Designing a minibinder against ZapB

The target is cell division protein ZapB from a Flavobacteriales bacterium.

Target sequence: MNTHADRLQAVQERISHLVREYGTLRRKATELEAEVRDHHRKEEVLRARVTELERENEVLRKGRSAGGGTTDPGTKERIDELVHEIDQCLALLKA

Starting binder sequence: SPMRRMILEVLKPPVENLIPYVEIYLDQLRGAGKPGSQEAQRQRDLLADAKALKAIVEAKLAQ

A model of the two together, with the target as the first chain:
Amino acid sequence: MNTHADRLQAVQERISHLVREYGTLRRKATELEAEVRDHHRKEEVLRARVTELERENEVLRKGRSAGGGTTDPGTKERIDELVHEIDQCLALLKA
Amino acid sequence: SPMRRMILEVLKPPVENLIPYVEIYLDQLRGAGKPGSQEAQRQRDLLADAKALKAIVEAKLAQ
Repeated sequence: MNTHADRLQAVQERISHLVREYGTLRRKATELEAEVRDHHRKEEVLRARVTELERENEVLRKGRSAGGGTTDPGTKERIDELVHEIDQCLALLKA
Repeated sequence: SPMRRMILEVLKPPVENLIPYVEIYLDQLRGAGKPGSQEAQRQRDLLADAKALKAIVEAKLAQ
């Protein structure tokens, strides 16, 4: 016999289930939002690094005439820094 | 893998920047009268390696 009390209990159980599902989704959304913020911070750092390297490269191309009769120690130092940076990235790819 | 792709993307700018620096330094060694020096040969070898690495990085990022 489907009584009024049985229908009320079924509705209450359905509501309890939805509340638990909502709590799960809310926690997942919060976690995803934190992940997106972390990715944005990492992207910002990488973009700033790329911009700085591009600016340095342009300055050196324009400065070639200043060193045309001698070697510039700063150019060699920068080459060595870039090689070191490349080696570090290659080591990460092997992991 | 997303991590390997990120590392390749970070690797690309320094490889691209290395090539013109080595070319500039080779020009400076020539202007200083040292085009046949051991240093110039090391830089030519590095230039070839950097160009090869650039091609590899570009190919992998296109996949």

All structures and binding changes here are computed rather than measured, and reflect how a structure prediction model rates each mutant's interface.

1. Problem: The starting binder is the current lead. Its V22 rests against target I79, and its D27 forms a salt bridge with target R64. What do V22→F and D27→L do together? Solution: Computed binding goes down sharply, and the mutant cannot be placed reliably on the target. The phenylalanine may crowd its site, and leucine cannot keep the charge pair, but either substitution could be responsible.

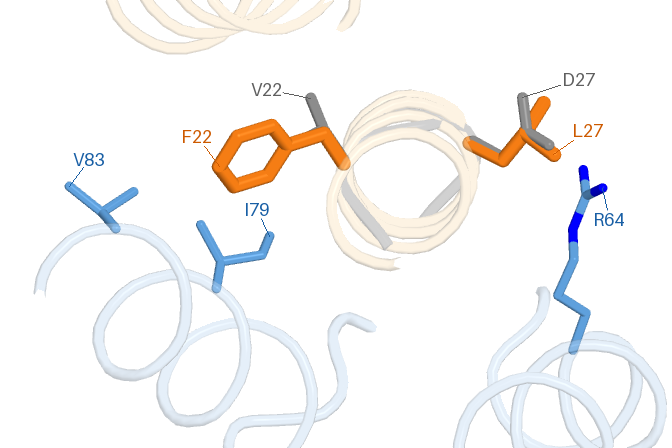
V22→F and D27→L overlaid on the lead's pose, with old side chains gray, new ones orange, and target R64, I79 and V83 blue. In every panel, a dashed line is a polar contact in that particular model; only those that persist from model to model count as bonds in the text.

2. Problem: Binder I24 lies against target L60 and R64, while binder A32 grazes the target loop from G69 to T71. How do I24→R and A32→K fare? Solution: There is a large drop in computed binding, with no dependable pose to inspect. A new positive charge beside target R64 could be repelled, though the lysine may also contribute.

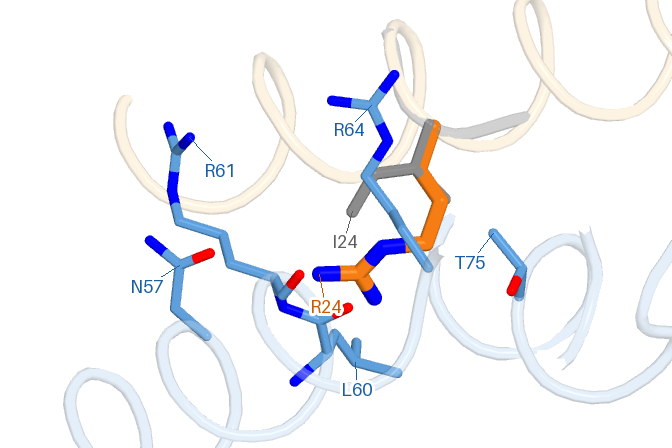
I24→R overlaid on the lead's pose, near target L60, R61 and R64.

3. Problem: Binder R4 touches target L93 and hydrogen-bonds to its backbone, and binder Y25 nestles among target T71, T75, K76 and I79. What follows from R4→L with Y25→E? Solution: Computed binding goes down, and the binder's placement becomes uncertain. Leucine cannot make arginine's side-chain hydrogen bond, and glutamate probably replaces a broad aromatic ring poorly. This mutant does not separate those effects.

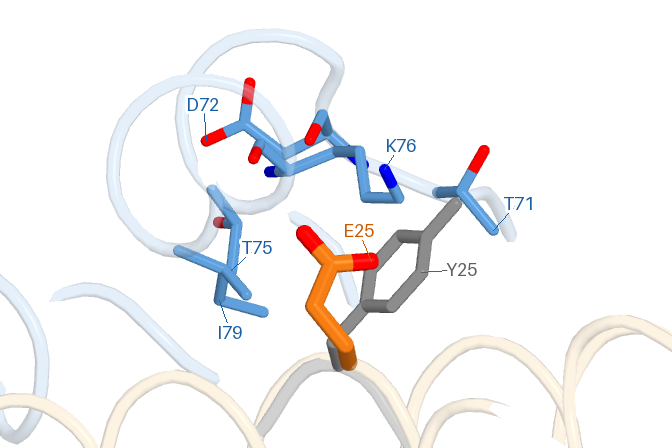
Y25→E overlaid on the lead's pose, near target T71, T75, K76 and I79.

4. Problem: Binder L8 meets target L93, and binder I24 meets target L60 and R64. What happens with L8→I and I24→Q? Solution: Computed binding falls steeply, and no trustworthy arrangement emerges. Polar glutamine may be a poor partner for target L60, although the altered branching at binder position 8 cannot be excluded as a cause.

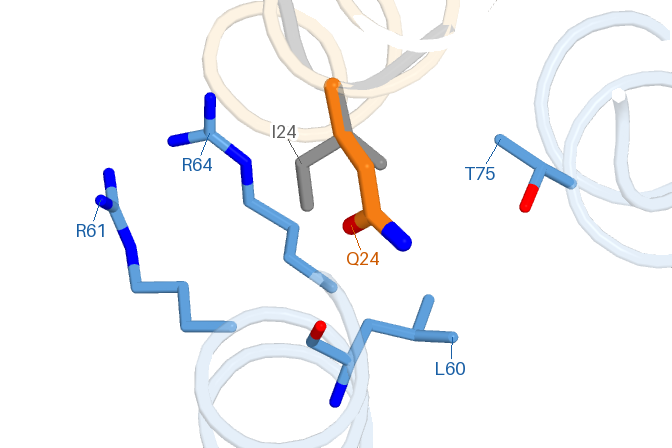
I24→Q overlaid on the lead's pose, beside target L60, R61 and R64.

5. Problem: On the binder's second helix, E39 just reaches target K76 and L46 contacts target V83. What is the effect of E39→Y plus L46→W? Solution: The pair sends computed binding far down and leaves the pose unresolved. Both substitutions add bulky rings, which perhaps do not fit between this helix and the target.

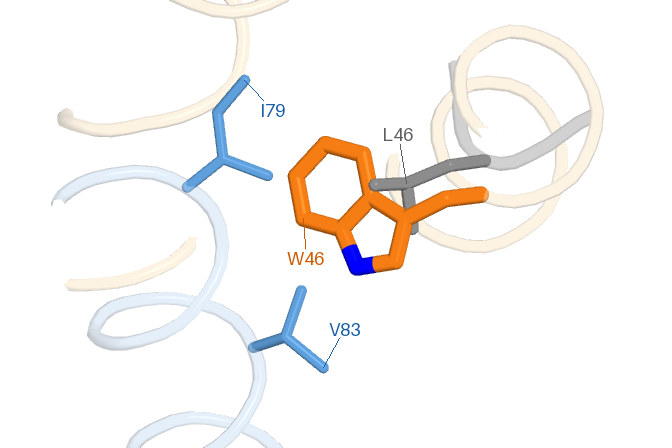
Binder L46→W overlaid on the lead's pose, with target I79 and V83.

6. Problem: Binder I24 sits by target L60 and R64, and binder L53, on the second helix, touches target L90. How does the design respond to I24→W and L53→F? Solution: Computed binding goes down a long way. Without a reliable pose, crowding by the larger rings is only a guess. Every mutant at position 24 has lost ground, but each also carries another substitution.

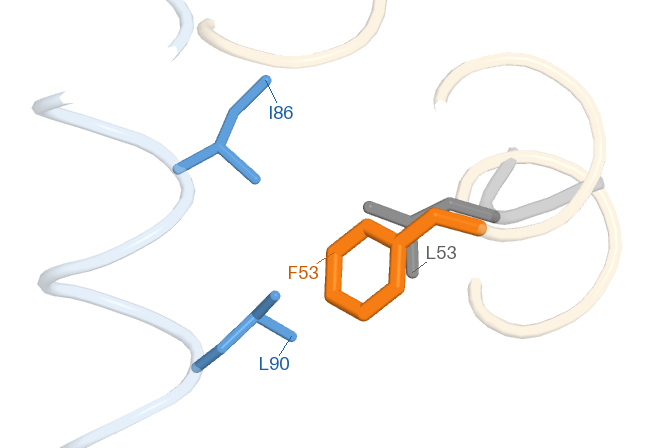
Binder L53→F overlaid on the lead's pose, with target I86 and L90.

7. Problem: Binder L11 leans on target I86 and C89. Binder Q28 contacts target T71 and D72, hydrogen-bonding to the latter's backbone. What comes of L11→N with Q28→E? Solution: Computed binding drops heavily, and the new contacts cannot be trusted. Asparagine puts a polar amide against a nonpolar patch, while glutamate brings negative charge near target D72, so either is a plausible cause.

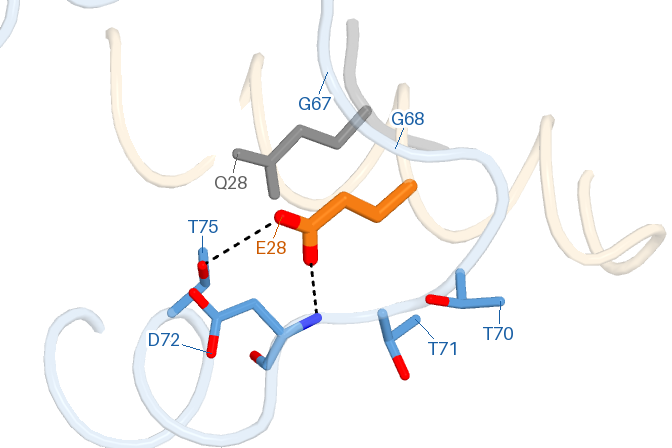
Q28→E with target T70, T71, D72 and T75.

8. Problem: Binder P14 lies within the first helix, against target E85 and I86. What does P14→L do alone? Solution: Computed binding goes up, and this mutant becomes the current lead. L14 keeps those partners and also reaches target L53, spanning two helical stretches of the target. Binder V10 gains contact with target V50, while binder L11 loses target C89. Leucine probably fills the space better, and it restores the backbone hydrogen-bond donor that proline lacks, which may steady the helix.

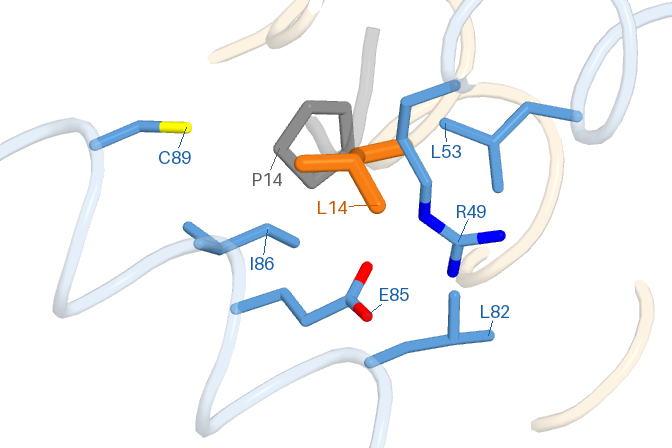
P14→L among target L53, L82, E85 and I86.

9. Problem: Binder I7 touches target C89, L92 and L93. Does the shortening in I7→V matter? Solution: Computed binding holds about level, so the current lead keeps I7. Valine reaches the same target residues, and binder L11 regains target C89. A slightly smaller nonpolar side chain apparently serves this patch equally well.

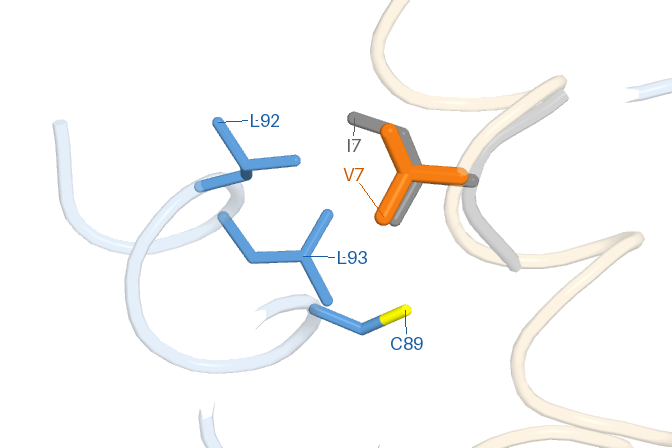
I7→V beside target C89, L92 and L93.

10. Problem: Binder P13 rests on target V50 and L53. What does P13→L bring? Solution: Computed binding is essentially unchanged, and the substitution is not adopted here. L13 adds target E54, while binder M3 and L11 pick up target K42 and C89, respectively. However, binder V10 leaves target V50, and binder L53 leaves target L90. The gains and losses may cancel.

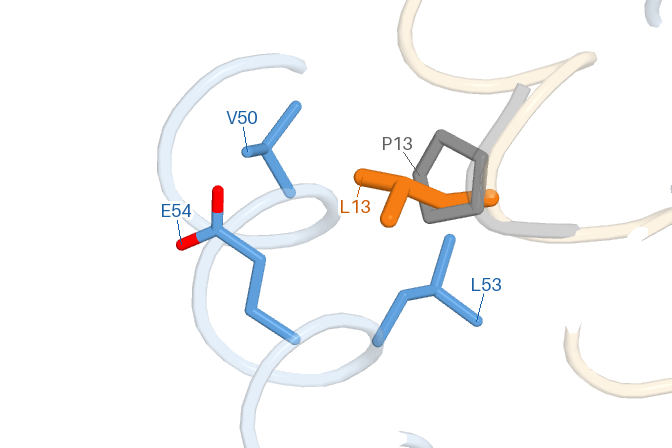
P13→L against target V50, L53 and E54.

11. Problem: In the current lead, Q28 touches target T71 and hydrogen-bonds to the backbone of target D72. What happens with Q28→E by itself? Solution: Computed binding stays about the same, and Q28 is retained. The glutamate is still modelled with that backbone bond, although binder positions 25, 28 and 29 all lose contact with target T71. This tolerance points to L11→N as the likelier cause in mutant 7, with the caveat that the lead has since changed.

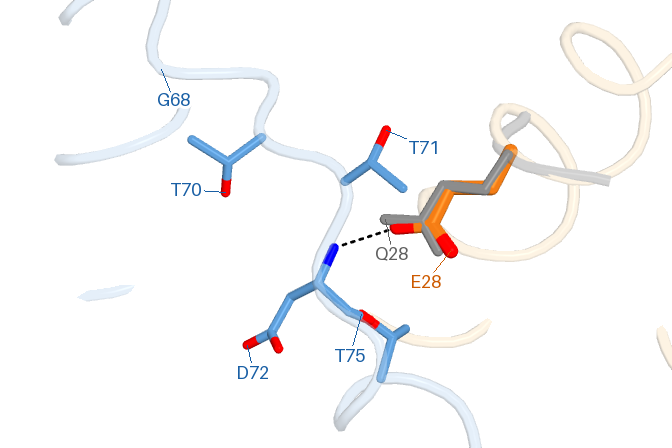
Q28→E near target T71, D72 and T75.

12. Problem: Binder P13 contacts target V50 and L53, and binder P20, further along the same helix, contacts target L60. How do P13→L and P20→L perform together? Solution: Computed binding goes up, and both substitutions enter the current lead. L13 extends to target E54 and L20 to target R61. Binder Q28 gains a hydrogen bond to target T75 and binder L11 recovers target C89, while binder V10 and N17 give up some contacts. Since P13→L alone made little difference, the gain probably comes from P20→L or the combination, perhaps through a more regular helix.

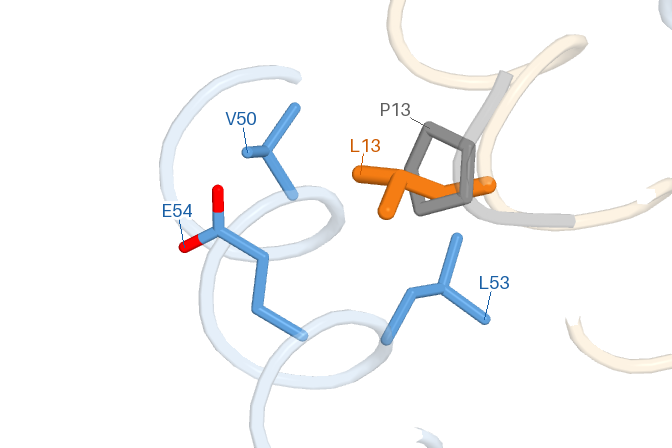
P13→L, one of the paired substitutions, with target V50, L53 and E54.

13. Problem: Binder L8 lies against L93, near the end of the target chain. How does the charged replacement L8→K fare? Solution: No real change in computed binding follows, and the lead keeps L8. Lysine still touches target L93, presumably using the hydrocarbon part of its side chain while the charged tip stays in water.

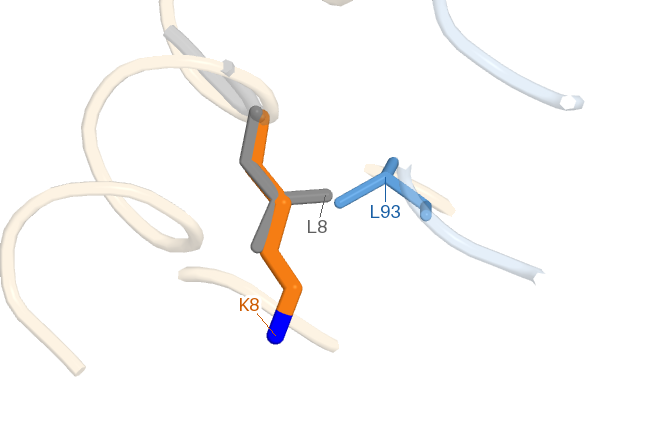
L8→K next to target L93.

14. Problem: Binder E16 only brushes target N57. What does reversing its charge with E16→K do? Solution: Computed binding hardly moves, and E16 stays. The lysine is just as peripheral, which probably explains the tolerance. Neighbouring binder N17 trades its bond to the backbone of target N57 for another hydrogen bond to that residue, and loses touch with target L82.

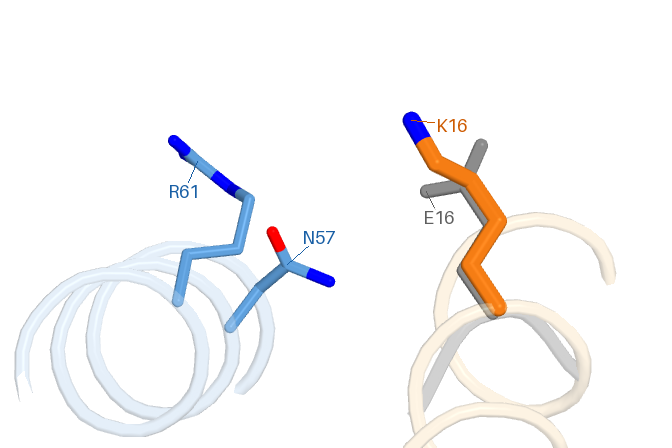
E16→K near target N57 and R61.

15. Problem: Binder L14 contacts target L53, E85 and I86, and binder L20 contacts target L60 and R61. With binder L13 in place, what do L14→P and L20→P do? Solution: Computed binding goes down by a wide margin, so the leucines remain. P14 holds only target I86, and P20 merely skims target N57. Hydrogen bonds from binder N17, Q28 and A32 to target N57, T75 and G69, respectively, also vanish. Such scattered losses suggest that these prolines disturb how the whole helix sits.

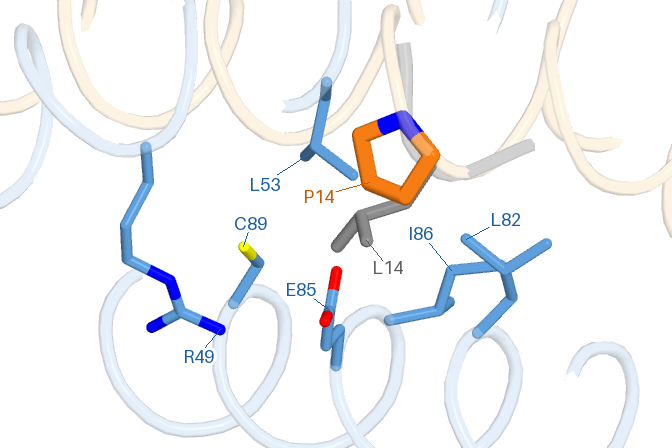
L14→P among target L53, E85 and I86.

16. Problem: Binder M3 rests on target K42 and E43, and binder L14 sits between target L53, E85 and I86. What results from M3→H with L14→W? Solution: Computed binding goes down, and neither substitution is kept. H3 hydrogen-bonds to target H39, and W14 adds target R49, L82 and C89. Yet binder N17 loses its bonds to the backbone of target L53 and N57, bonding to target E56 instead, and binder R4 no longer lies against target L93. Tryptophan may wedge the helix out of position, though histidine's share is unknown. Touching more of the target need not mean a better fit.

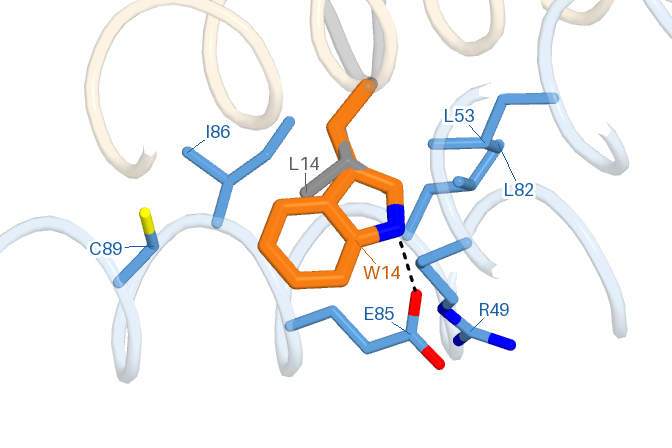
L14→W surrounded by target R49, L53, L82, E85, I86 and C89.

17. Problem: Binder R4 touches target L93 and bonds to its backbone, while binder A32 shares a backbone-to-backbone hydrogen bond with target G69. What about R4→Y with A32→S? Solution: The pair leaves computed binding about where it was, and the current lead stands. Y4 still lies against target L93 and S32 grazes the target loop, but both hydrogen bonds are gone. Neither seems essential, which makes Y25→E the stronger suspect in mutant 3.

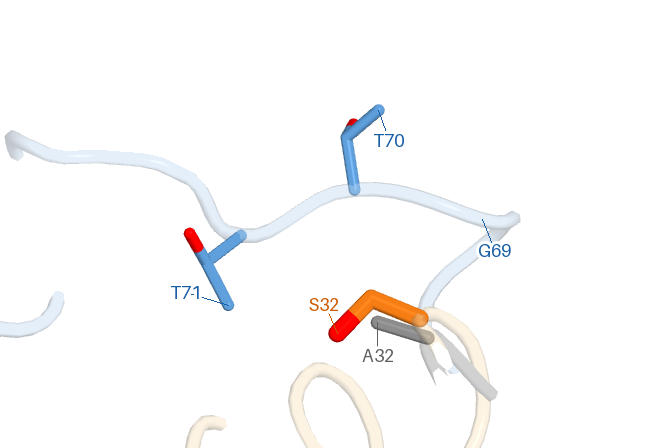
A32→S beside target G69, T70 and T71.

18. Problem: Binder A32 bonds to target G69 through its backbone, and Q43, on the binder's second helix, lightly meets target K76 and I79. What do A32→L and Q43→D change? Solution: Computed binding is roughly steady, and neither is carried forward. L32 settles against target G69 and T71, while D43 has no lasting target contact. Nearby, binder Q28 gains target T70 but loses its bond to target T75. The target loop seems able to accept several arrangements.

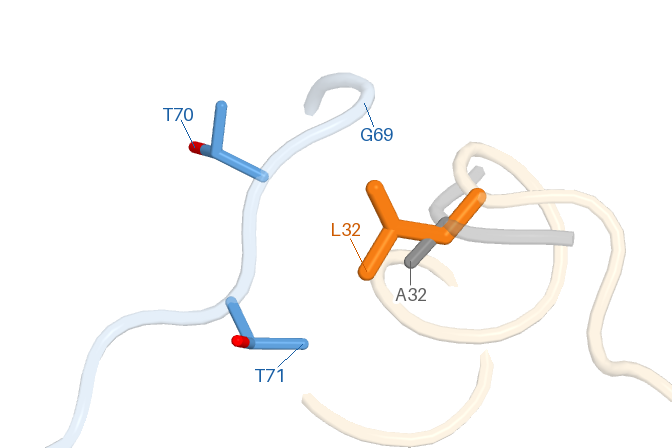
A32→L beside target G69, T70 and T71.

19. Problem: Binder L20 lies along target L60 and R61. What is the effect of L20→A? Solution: Computed binding remains much the same, and the lead keeps L20. Alanine retains target L60 but not R61, and binder A32 loses its bond to target G69. Alanine and leucine both favor helices, so avoiding proline here probably matters more than side-chain size.

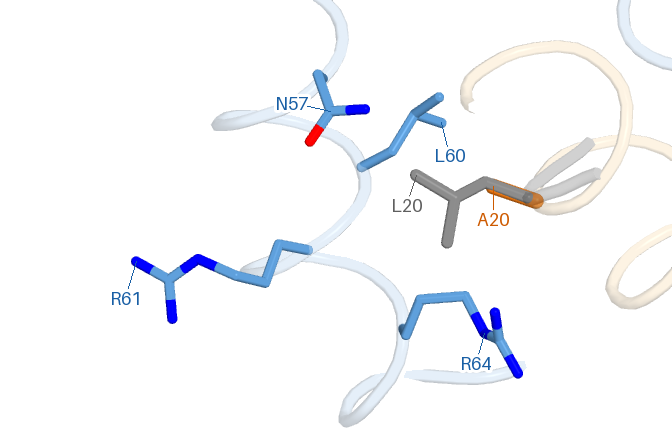
L20→A with target N57, L60, R61 and R64.

The best design overall is mutant 12, which carries P13→L, P14→L and P20→L. Its computed binding is far above that of the start, and its interface is predicted with confidence.

Final binder sequence: SPMRRMILEVLKLLVENLILYVEIYLDQLRGAGKPGSQEAQRQRDLLADAKALKAIVEAKLAQ

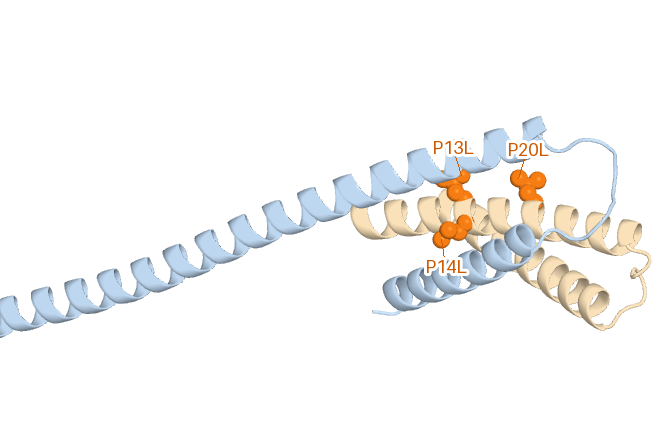
The final complex, with the target pale blue, the binder pale orange, and the side chains that differ from the start as orange spheres.

The predictions favor a binder whose first helix presents a largely nonpolar face to ZapB. Binder L11, L14, V15, L18 and V22 cover the target helix from I79 to C89, while binder L13 and L14 meet target L53. The rings of binder Y21 and Y25 extend this surface toward target L60 and T71, and binder L46 adds support at target V83. Around it, binder N17, Y21 and Q28 supply hydrogen bonds, and binder E23 pairs with target R64. Many of these roles rest on modelled contacts alone.

The clearest predicted preferences are leucine at binder position 14 and a helix-forming residue, such as leucine or alanine, at 20. Binder positions 7, 8, 16 and 28 each tolerate the single substitution tried. The predictions argue against prolines at 14 and 20. Less firmly, because the substitutions came in pairs, they also disfavor a polar residue at 11, an acid at 25, replacing I24, and bulky rings at 14, 22, 46 or 53.